# Antibody Design Against a Tail Assembly Chaperone

The target is a tail assembly chaperone from Anaerofustis.

Target sequence: MLEINGKTYELKYTVGRIRMIEDTLGISLMATMVNANGMLSTSQLCNFIAFGLKENGKDYVDFNEGIKIADELLEKKGYANITTTVIEAIQRDCPFFFQAD

Starting antibody Fv, numbered sequentially along each chain: VH: EVQLQESGPSLVKPSQTLSLTCSVTGDSLSRILISWIRKFPGNKLEYMGYIFQNGSEDYHPSLKSRISITRDTSKNQYYLQLNSVTTEDTATYYCASRLIPVWGAGTTVTVSS VL: DIVLTQSPATLSVTPGDSVSLSCRASQSVDNYLHWYQQKSHESPRLLIKYASESLSGIPSRFSGSGSGTDFTLSINSVETEDFGMYFCQQSDNFPYTFGGGTKLEIK

The two are predicted to dock like this:
């Protein structure tokens, strides 16, 4: 759950939303997560946020609005916090990308 | 299973450098963000700093002049160096994974003559 | 640095009691407040993240509430394995900080 300026959003990643992200960025999420140095760039992170943001109990936010929110989140909470939040949401919603050794 | 284990000396003399190693096993997500935290006598916890898997790091401002957190990705090891230690650095030192939220068992370091 | 003040410092209870532990932040941390348990001779264990989000493997008797500056960890019907130290931690602004802890002990 993401809170900014008193508003509450959630990140929700369906397989469909993940495919939209992969198509937009030209990446494979599986390949990125498997590689030891596969950290998200700031641009990639903003796109993950923008495609994953849902307003509480409603549809996904508009992409341009999502990008604005993502930029604000990075400025206010920092890369470490936001990267953690995104990966946590992907682990929750798409656990099949992640396997414990 | 994700496991973190700290290792290093249990006794360090004042003015020397404290060097600790965190060995991480398990899922690659456990290694994306590794933190060092210490617990002083009296149960006070201090977040010392962290390192991302890409090598970028940040440190508590009070430690910034004498701390270094580094990594060796081929060994899945993360290193804490704390220079010019004093008796006030006596603590139990933990490494922790942020994203798979697991802490190591901790290693107690005493700084004493 | 954001100061987290935990109260009470010690809470003596009988198993079966329900309790609330307080954490107050010196400035708003939104919901970036987390709760840890540390028993004797163990490392800390994350109980609640982002003020109120539960974790797999943590008993449902643990719950969190609050936002901004005032946060509460609630334990419904304390069990004997729950005795130990409880810490809050904020991750809103670096450096991240911990509260001074609340000791939960048997009466």
């Amino acid at each position: 759950m993401l809170e900014i300026n008193g508003k509450t959003y959630e990140l929700k990643y369906t397989v469909g939303r993940i495919r939209m992200i992969e198509d937009t960025l030209g990446i494979s999420l599986m390949a990125t997560m498997v590689n030891a140095n596969g950290m998200l760039s700031t641009s990639q992170l903003c796109n993950f946020i923008a495609f994953g943001l849902k307003e509480n109990g409603k549809d996904y936010v508009d992409f341009n609005e999502g990008i604005k929110i993502a930029d604000e989140l990075l400025e206010k909470k920092g890369y470490a916090n936001i990267t953690t939040t995104v990966i946590e949401a992907i682990q929750r919603d798409c656990p099949f990308f992640f396997q414990a050794d | 299973e994700v496991q973190l284990q700290e290792s290093g000396p249990s006794l360090v003399k004042p003015s020397q450098t404290l060097s600790l190693t965190c060995s991480v096993t398990g899922d690659s997500l456990s290694r994306i963000l590794i933190s060092w935290i210490r617990k002083f006598p009296g149960n006070k916890l201090e977040y010392m700093g962290y390192i991302f898997q890409n090598g970028s790091e940040d440190y508590h401002p009070s430690l910034k002049s004498r701390i270094s957190i580094t990594r060796d990705t081929s060994k899945n090891q993360y290193y804490l160096q704390l220079n010019s230690v004093t008796t006030e650095d006596t603590a139990t030192y933990y490494c922790a994974s942020r994203l798979i939220p697991v802490w190591g068992a901790g290693t107690t370091v005493t700084v004493s003559s | 640095d954001i100061v987290l003040t935990q109260s009470p410092a010690t809470l003596s209870v009988t198993p079966g009691d329900s309790v609330s532990l307080s954490c107050r932040a010196s400035q708003s941390v939104d919901n970036y407040l987390h709760w840890y348990q540390q028993k004797s001779h163990e490392s800390p264990r994350l109980l609640i993240k982002y003020a109120s989000e539960s974790l797999s493997g943590i008993p449902s008797r643990f719950s969190g509430s609050g936002s901004g500056t005032d946060f509460t960890l609630s334990i419904n019907s304390v069990e004997t394995e729950d005795f130990g130290m409880y810490f809050c931690q904020q991750s809103d602004n670096f450096p991240y900080t911990f509260g001074g802890g609340t000791k939960l002990e048997i009466k």

All structures and binding effects here are computed, not measured.

## Trial 1

Problem: Heavy-chain Leu99 rests against target Thr84 and Ile87. Does changing leucine 99 to threonine weaken binding?

Solution: No, predicted binding is about equivalent, and the starting design remains the incumbent. Threonine keeps only the Ile87 contact, while heavy-chain Arg98 settles against target Asn81, perhaps compensating.

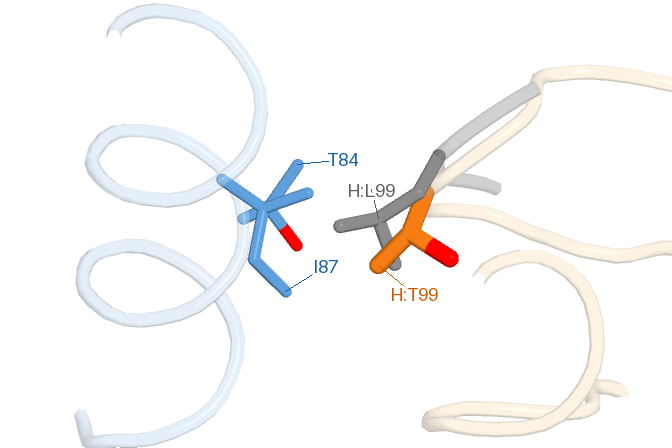
Heavy-chain leucine 99 (gray) to threonine (orange), with target Thr84 and Ile87 (blue). In every panel, a dashed line is a polar contact in that particular model; the text goes by what most predictions agree on, which may be fewer bonds.

## Trial 2

Problem: Light-chain Tyr96 grazes target Ala80 and Asn81. Which way does tyrosine 96 to methionine move binding?

Solution: Sharply downward, in the prediction. No reliable pose emerges. Such faint contacts do not explain the loss; the ring may support neighboring loops.

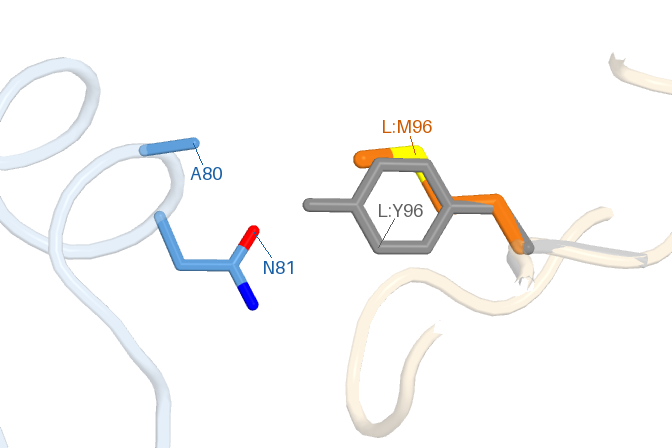
Light-chain tyrosine 96 to methionine, overlaid on the earlier pose beside target Ala80 and Asn81.

## Trial 3

Problem: Light-chain Asp30 forms a salt bridge with target Lys77 and touches the like-charged target Glu3. Would aspartate 30 to serine disrupt binding?

Solution: Yes, predicted binding suffers. The pose becomes uncertain, suggesting that the salt bridge outweighs any repulsion from Glu3.

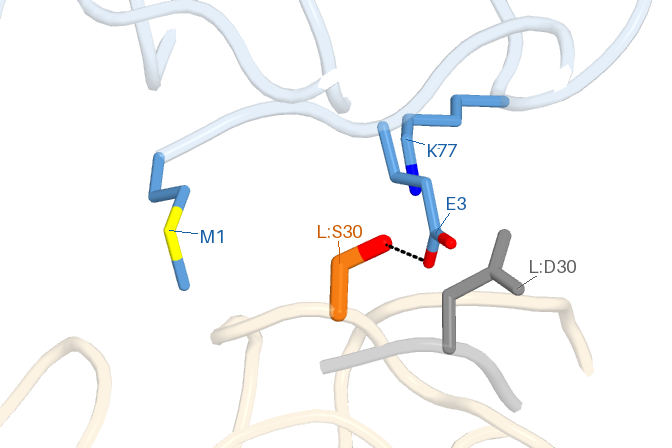
Light-chain aspartate 30 to serine, with target Met1, Glu3 and Lys77.

## Trial 4

Problem: Heavy-chain Leu99 contacts target Thr84 and Ile87. Is leucine 99 to isoleucine better or worse for binding?

Solution: Better; predicted binding improves, making this the incumbent. Both contacts persist, and heavy-chain Arg98 now also leans on target Asn81. Threonine produced that shift too, so isoleucine's advantage may be combining a branch near the backbone with greater nonpolar bulk.

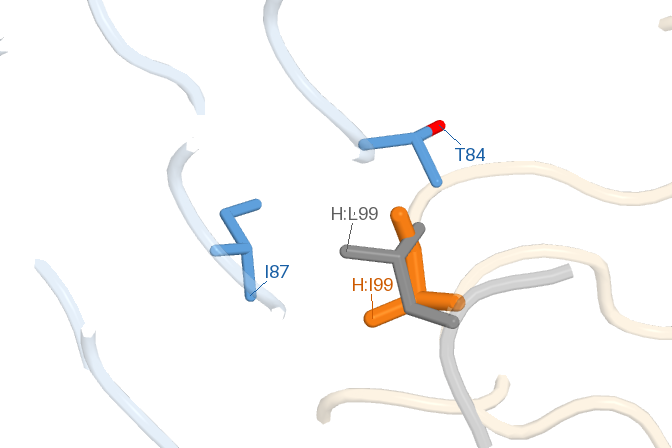
Heavy-chain leucine 99 to isoleucine, with target Thr84 and Ile87.

## Trial 5

Problem: Heavy-chain Arg98 hydrogen-bonds to target Asn81 and lies against target Thr84. Does arginine 98 to asparagine improve affinity?

Solution: No, predicted affinity drops. The new contacts are uncertain, but asparagine is probably too short to reach along the target helix.

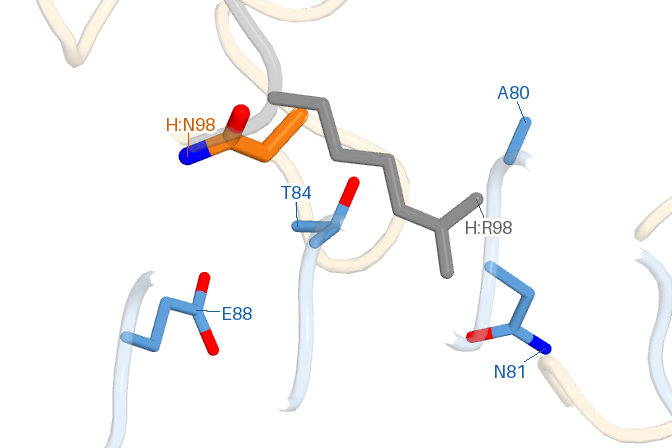
Heavy-chain arginine 98 to asparagine, with target Asn81, Thr84 and Glu88.

## Trial 6

Problem: Heavy-chain Leu29 touches target Ile87 and Phe98; light-chain Tyr96 brushes target Ala80 and Asn81. Do leucine 29 to threonine and tyrosine 96 to leucine together weaken binding?

Solution: Yes, the binder is predicted to be much weaker. It has no dependable pose. Lost hydrophobic packing or loop support could be responsible; the effects cannot be separated.

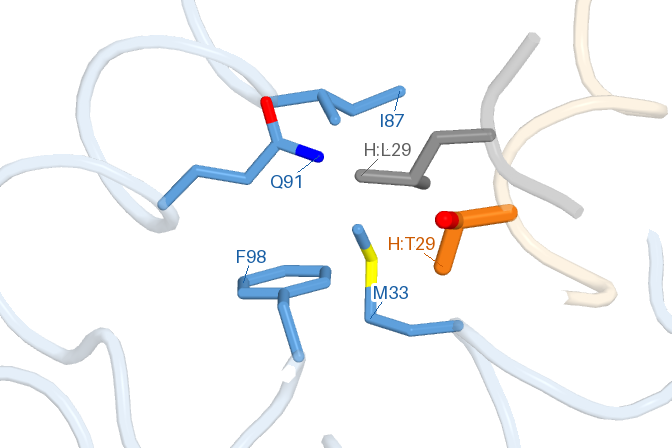
Heavy-chain leucine 29 to threonine, with target Ile87, Gln91 and Phe98.

## Trial 7

Problem: Light-chain Asp92 forms a salt bridge with target Lys77. In which direction does aspartate 92 to tyrosine shift binding?

Solution: Downward: computed binding deteriorates greatly. The complex cannot be placed reliably. A bulky, neutral ring presumably forfeits the charge pairing.

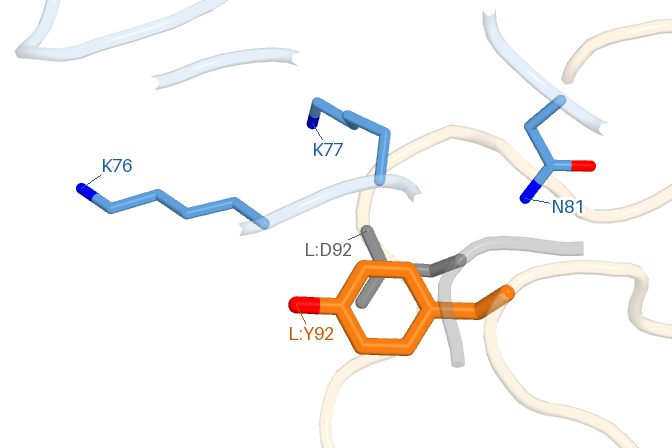
Light-chain aspartate 92 to tyrosine, with target Lys76, Lys77 and Asn81.

## Trial 8

Problem: Heavy-chain Leu29 sits against target Ile87 and Phe98. Would leucine 29 to isoleucine disrupt binding?

Solution: Yes, severe disruption is predicted, with no trustworthy pose. Both residues are hydrophobic and equal in size, so leucine's shape probably matters here.

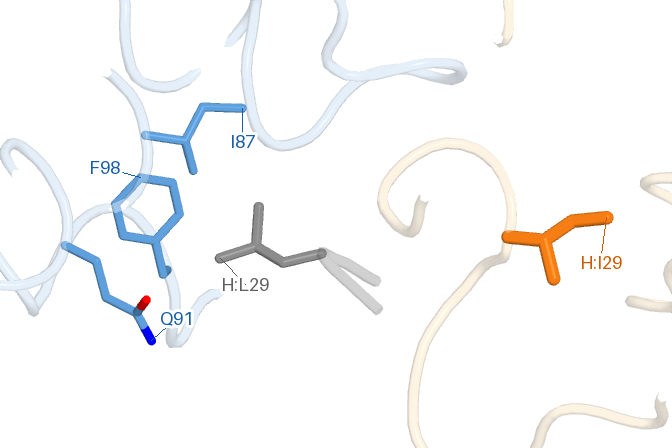
Heavy-chain leucine 29 to isoleucine, overlaid on the earlier pose beside target Ile87, Gln91 and Phe98.

## Trial 9

Problem: Light-chain Asp30 pairs with target Lys77 and touches target Glu3. Does the aspartate 30 to tyrosine variant bind better or worse than the incumbent?

Solution: Far worse, as modelled, and its placement is unresolved. Like serine, tyrosine removes the charge, and its bulk may add crowding.

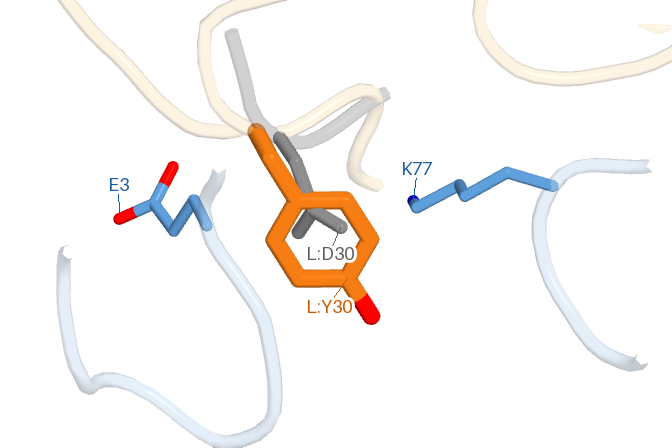
Light-chain aspartate 30 to tyrosine, overlaid on the earlier pose beside target Glu3 and Lys77.

## Trial 10

Problem: Light-chain Tyr32 lies against target Lys77 and Asn81. Does tyrosine 32 to tryptophan improve affinity?

Solution: Yes, predicted affinity improves, and the change is kept. Tryptophan contacts target Leu2, Lys77 and Ile82 and hydrogen-bonds to the target's Glu3 backbone. Heavy-chain Arg98 gains bonds to target Thr85 and Glu88, though some contacts elsewhere disappear. The larger ring likely helps by bridging the target's N-terminal strand and helical surface.

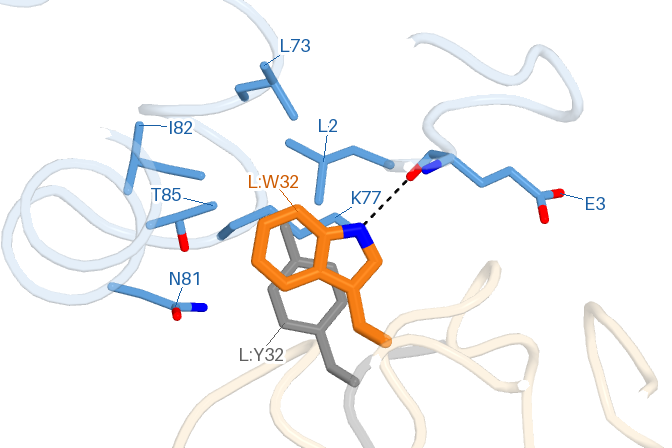
Light-chain tyrosine 32 to tryptophan, with target Leu2, Glu3, Lys77 and Ile82.

## Trial 11

Problem: Heavy-chain Arg98 now hydrogen-bonds to target Asn81 and Thr85, touches target Thr84 and forms a salt bridge with target Glu88. Does arginine 98 to methionine weaken binding?

Solution: Yes, a weaker binder is predicted. Methionine only skims Thr84 and Glu88, apparently offering too little packing in this setting to replace the polar bonds.

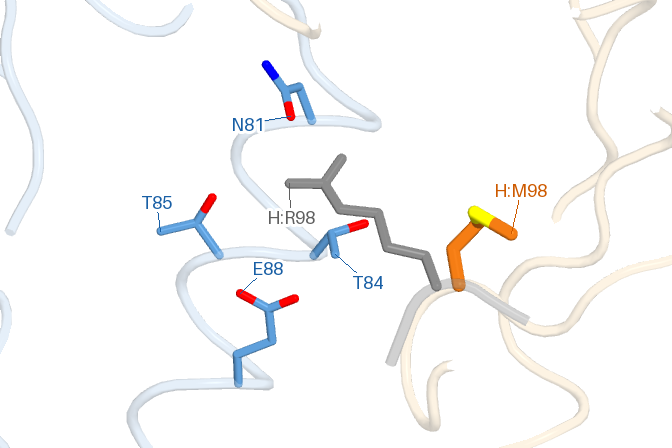
Heavy-chain arginine 98 to methionine, with target Asn81, Thr84, Thr85 and Glu88.

## Trial 12

Problem: Heavy-chain Ile32 touches target Ile87. Which way, if any, does isoleucine 32 to histidine move binding?

Solution: No clear shift is predicted, so the incumbent stays. Histidine retains that contact and adds target Thr84, suggesting some tolerance for polar side chains.

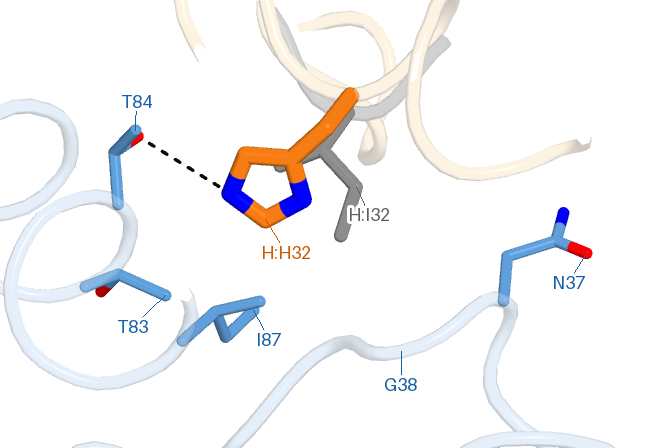
Heavy-chain isoleucine 32 to histidine, with target Thr84 and Ile87.

## Trial 13

Problem: Heavy-chain Ile32 touches target Ile87, and heavy-chain Arg98 engages target Asn81, Thr84, Thr85 and Glu88. Would isoleucine 32 to threonine with arginine 98 to methionine disrupt binding?

Solution: No, predicted binding is enhanced, and both changes carry forward. Threonine meets target Gly38 and Ile87, while methionine settles onto target Thr84, Ile87 and Glu88. Heavy-chain Leu29 gains target Met33 and Ile87, heavy-chain Asp27 hydrogen-bonds to target Gln91, and heavy-chain Ile99 leaves Thr84 and Ile87. Since methionine alone fares worse, the smaller threonine may let the loops reseat around it. Threonine alone is untested.

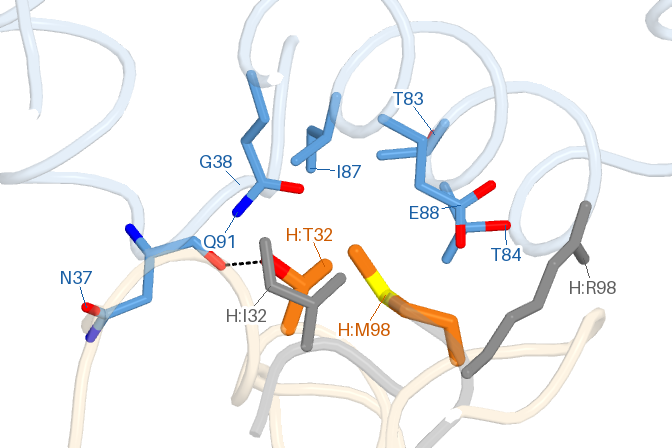
Heavy-chain isoleucine 32 to threonine and arginine 98 to methionine, with target Gly38, Thr84, Ile87 and Glu88.

## Trial 14

Problem: Light-chain Asp30 and Asp92 both pair with target Lys77. Is binding better or worse with aspartate 30 to phenylalanine and aspartate 92 to glutamine?

Solution: Much worse in the prediction, with no credible pose. Losing both salt bridges is the likely cause, though neither change is isolated.

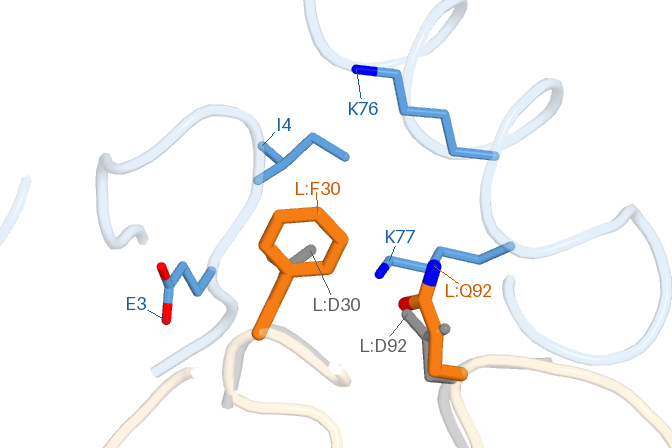
Light-chain aspartate 30 to phenylalanine and aspartate 92 to glutamine, overlaid on the earlier pose beside target Glu3 and Lys77.

## Trial 15

Problem: Heavy-chain Ile99 now touches target Ala80 and Asn81; light-chain Trp32 engages target Leu2, Glu3, Lys77, Asn81 and Ile82. Do isoleucine 99 to phenylalanine and tryptophan 32 to tyrosine together improve affinity?

Solution: No, computed affinity falls steeply, leaving the pose undetermined. Tyrosine reverses an earlier favorable change and phenylalanine may crowd the helix, but their shares are unknown.

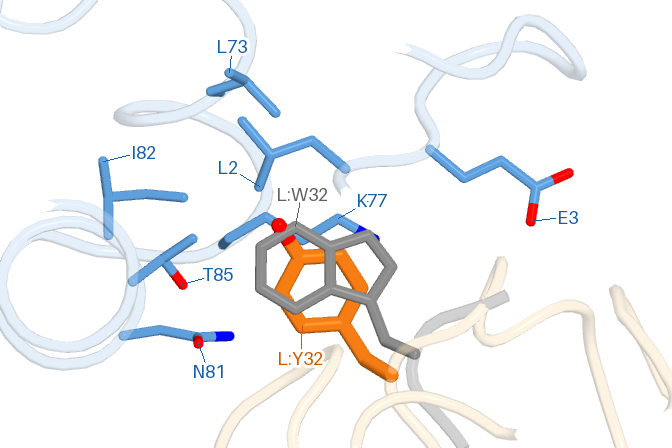
Light-chain tryptophan 32 to tyrosine, with target Leu2, Glu3, Lys77 and Ile82.

## Trial 16

Problem: Heavy-chain Leu33 rests on target Thr84. Does leucine 33 to alanine make a weaker binder?

Solution: Yes, weaker binding is expected. Alanine hardly reaches Thr84, and heavy-chain Met98 loses target Ile87 and Glu88. Despite new contacts elsewhere, leucine's bulk seems to support this patch.

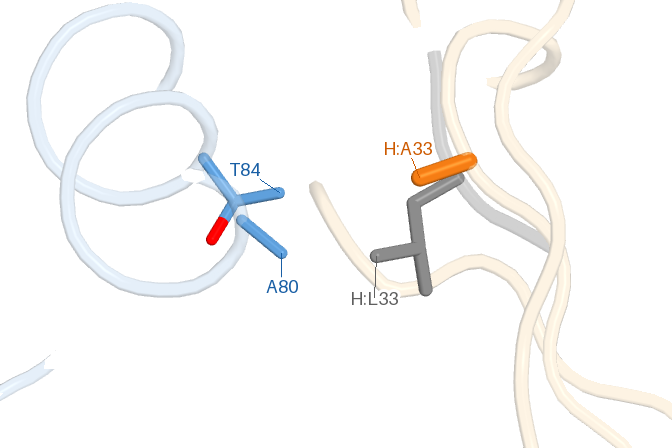
Heavy-chain leucine 33 to alanine, with target Ala80 and Thr84.

## Trial 17

Problem: Light-chain Tyr50 covers target Met1 and Leu2 and hydrogen-bonds to target Thr85. In which direction does tyrosine 50 to aspartate move binding?

Solution: Downward: modelled binding deteriorates. Aspartate touches Met1 and hydrogen-bonds to its backbone but loses Leu2 and Thr85, probably lacking the ring's reach.

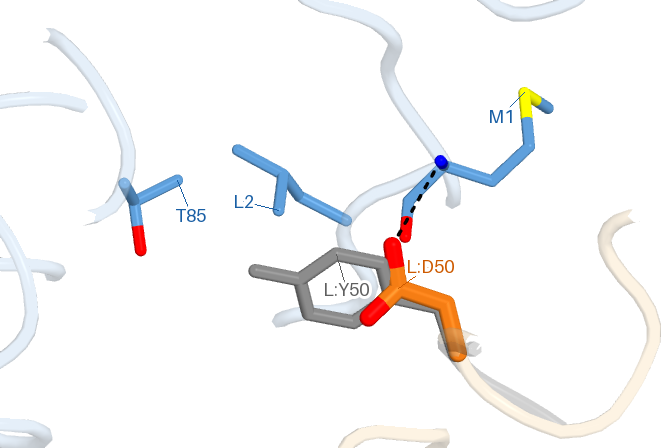
Light-chain tyrosine 50 to aspartate, with target Met1, Leu2 and Thr85.

## What the predictions favor

The best design, from trial 13, is predicted to bind far better than the start. It carries heavy-chain Thr32, Met98 and Ile99 and light-chain Trp32.

Final sequence: VH: EVQLQESGPSLVKPSQTLSLTCSVTGDSLSRTLISWIRKFPGNKLEYMGYIFQNGSEDYHPSLKSRISITRDTSKNQYYLQLNSVTTEDTATYYCASMIIPVWGAGTTVTVSS VL: DIVLTQSPATLSVTPGDSVSLSCRASQSVDNWLHWYQQKSHESPRLLIKYASESLSGIPSRFSGSGSGTDFTLSINSVETEDFGMYFCQQSDNFPYTFGGGTKLEIK

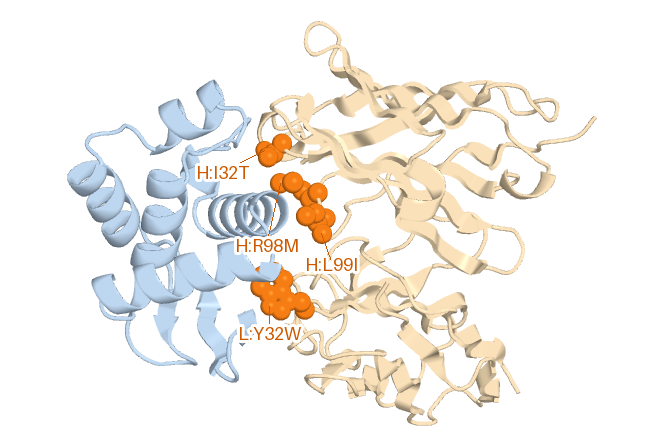
The final complex, with the target pale blue, the binder pale orange and changed side chains as orange spheres.

On the light chain, the predictions favor aspartates at 30 and 92 for target Lys77, plus Trp32 and Tyr50 linking the target's N-terminus to its helical surface. Light-chain Tyr96 is best retained despite its faint contacts.

On the heavy chain, they favor well-fitted nonpolar side chains along the target helix from Ala80 to Glu88: leucines at 29 and 33, isoleucine at 99, and methionine at 98 when paired with Thr32.

They argue against neutralizing either light-chain aspartate, replacing those aromatic residues with smaller ones, altering the branching of heavy-chain Leu29, or placing short side chains at heavy-chain 33 or 98.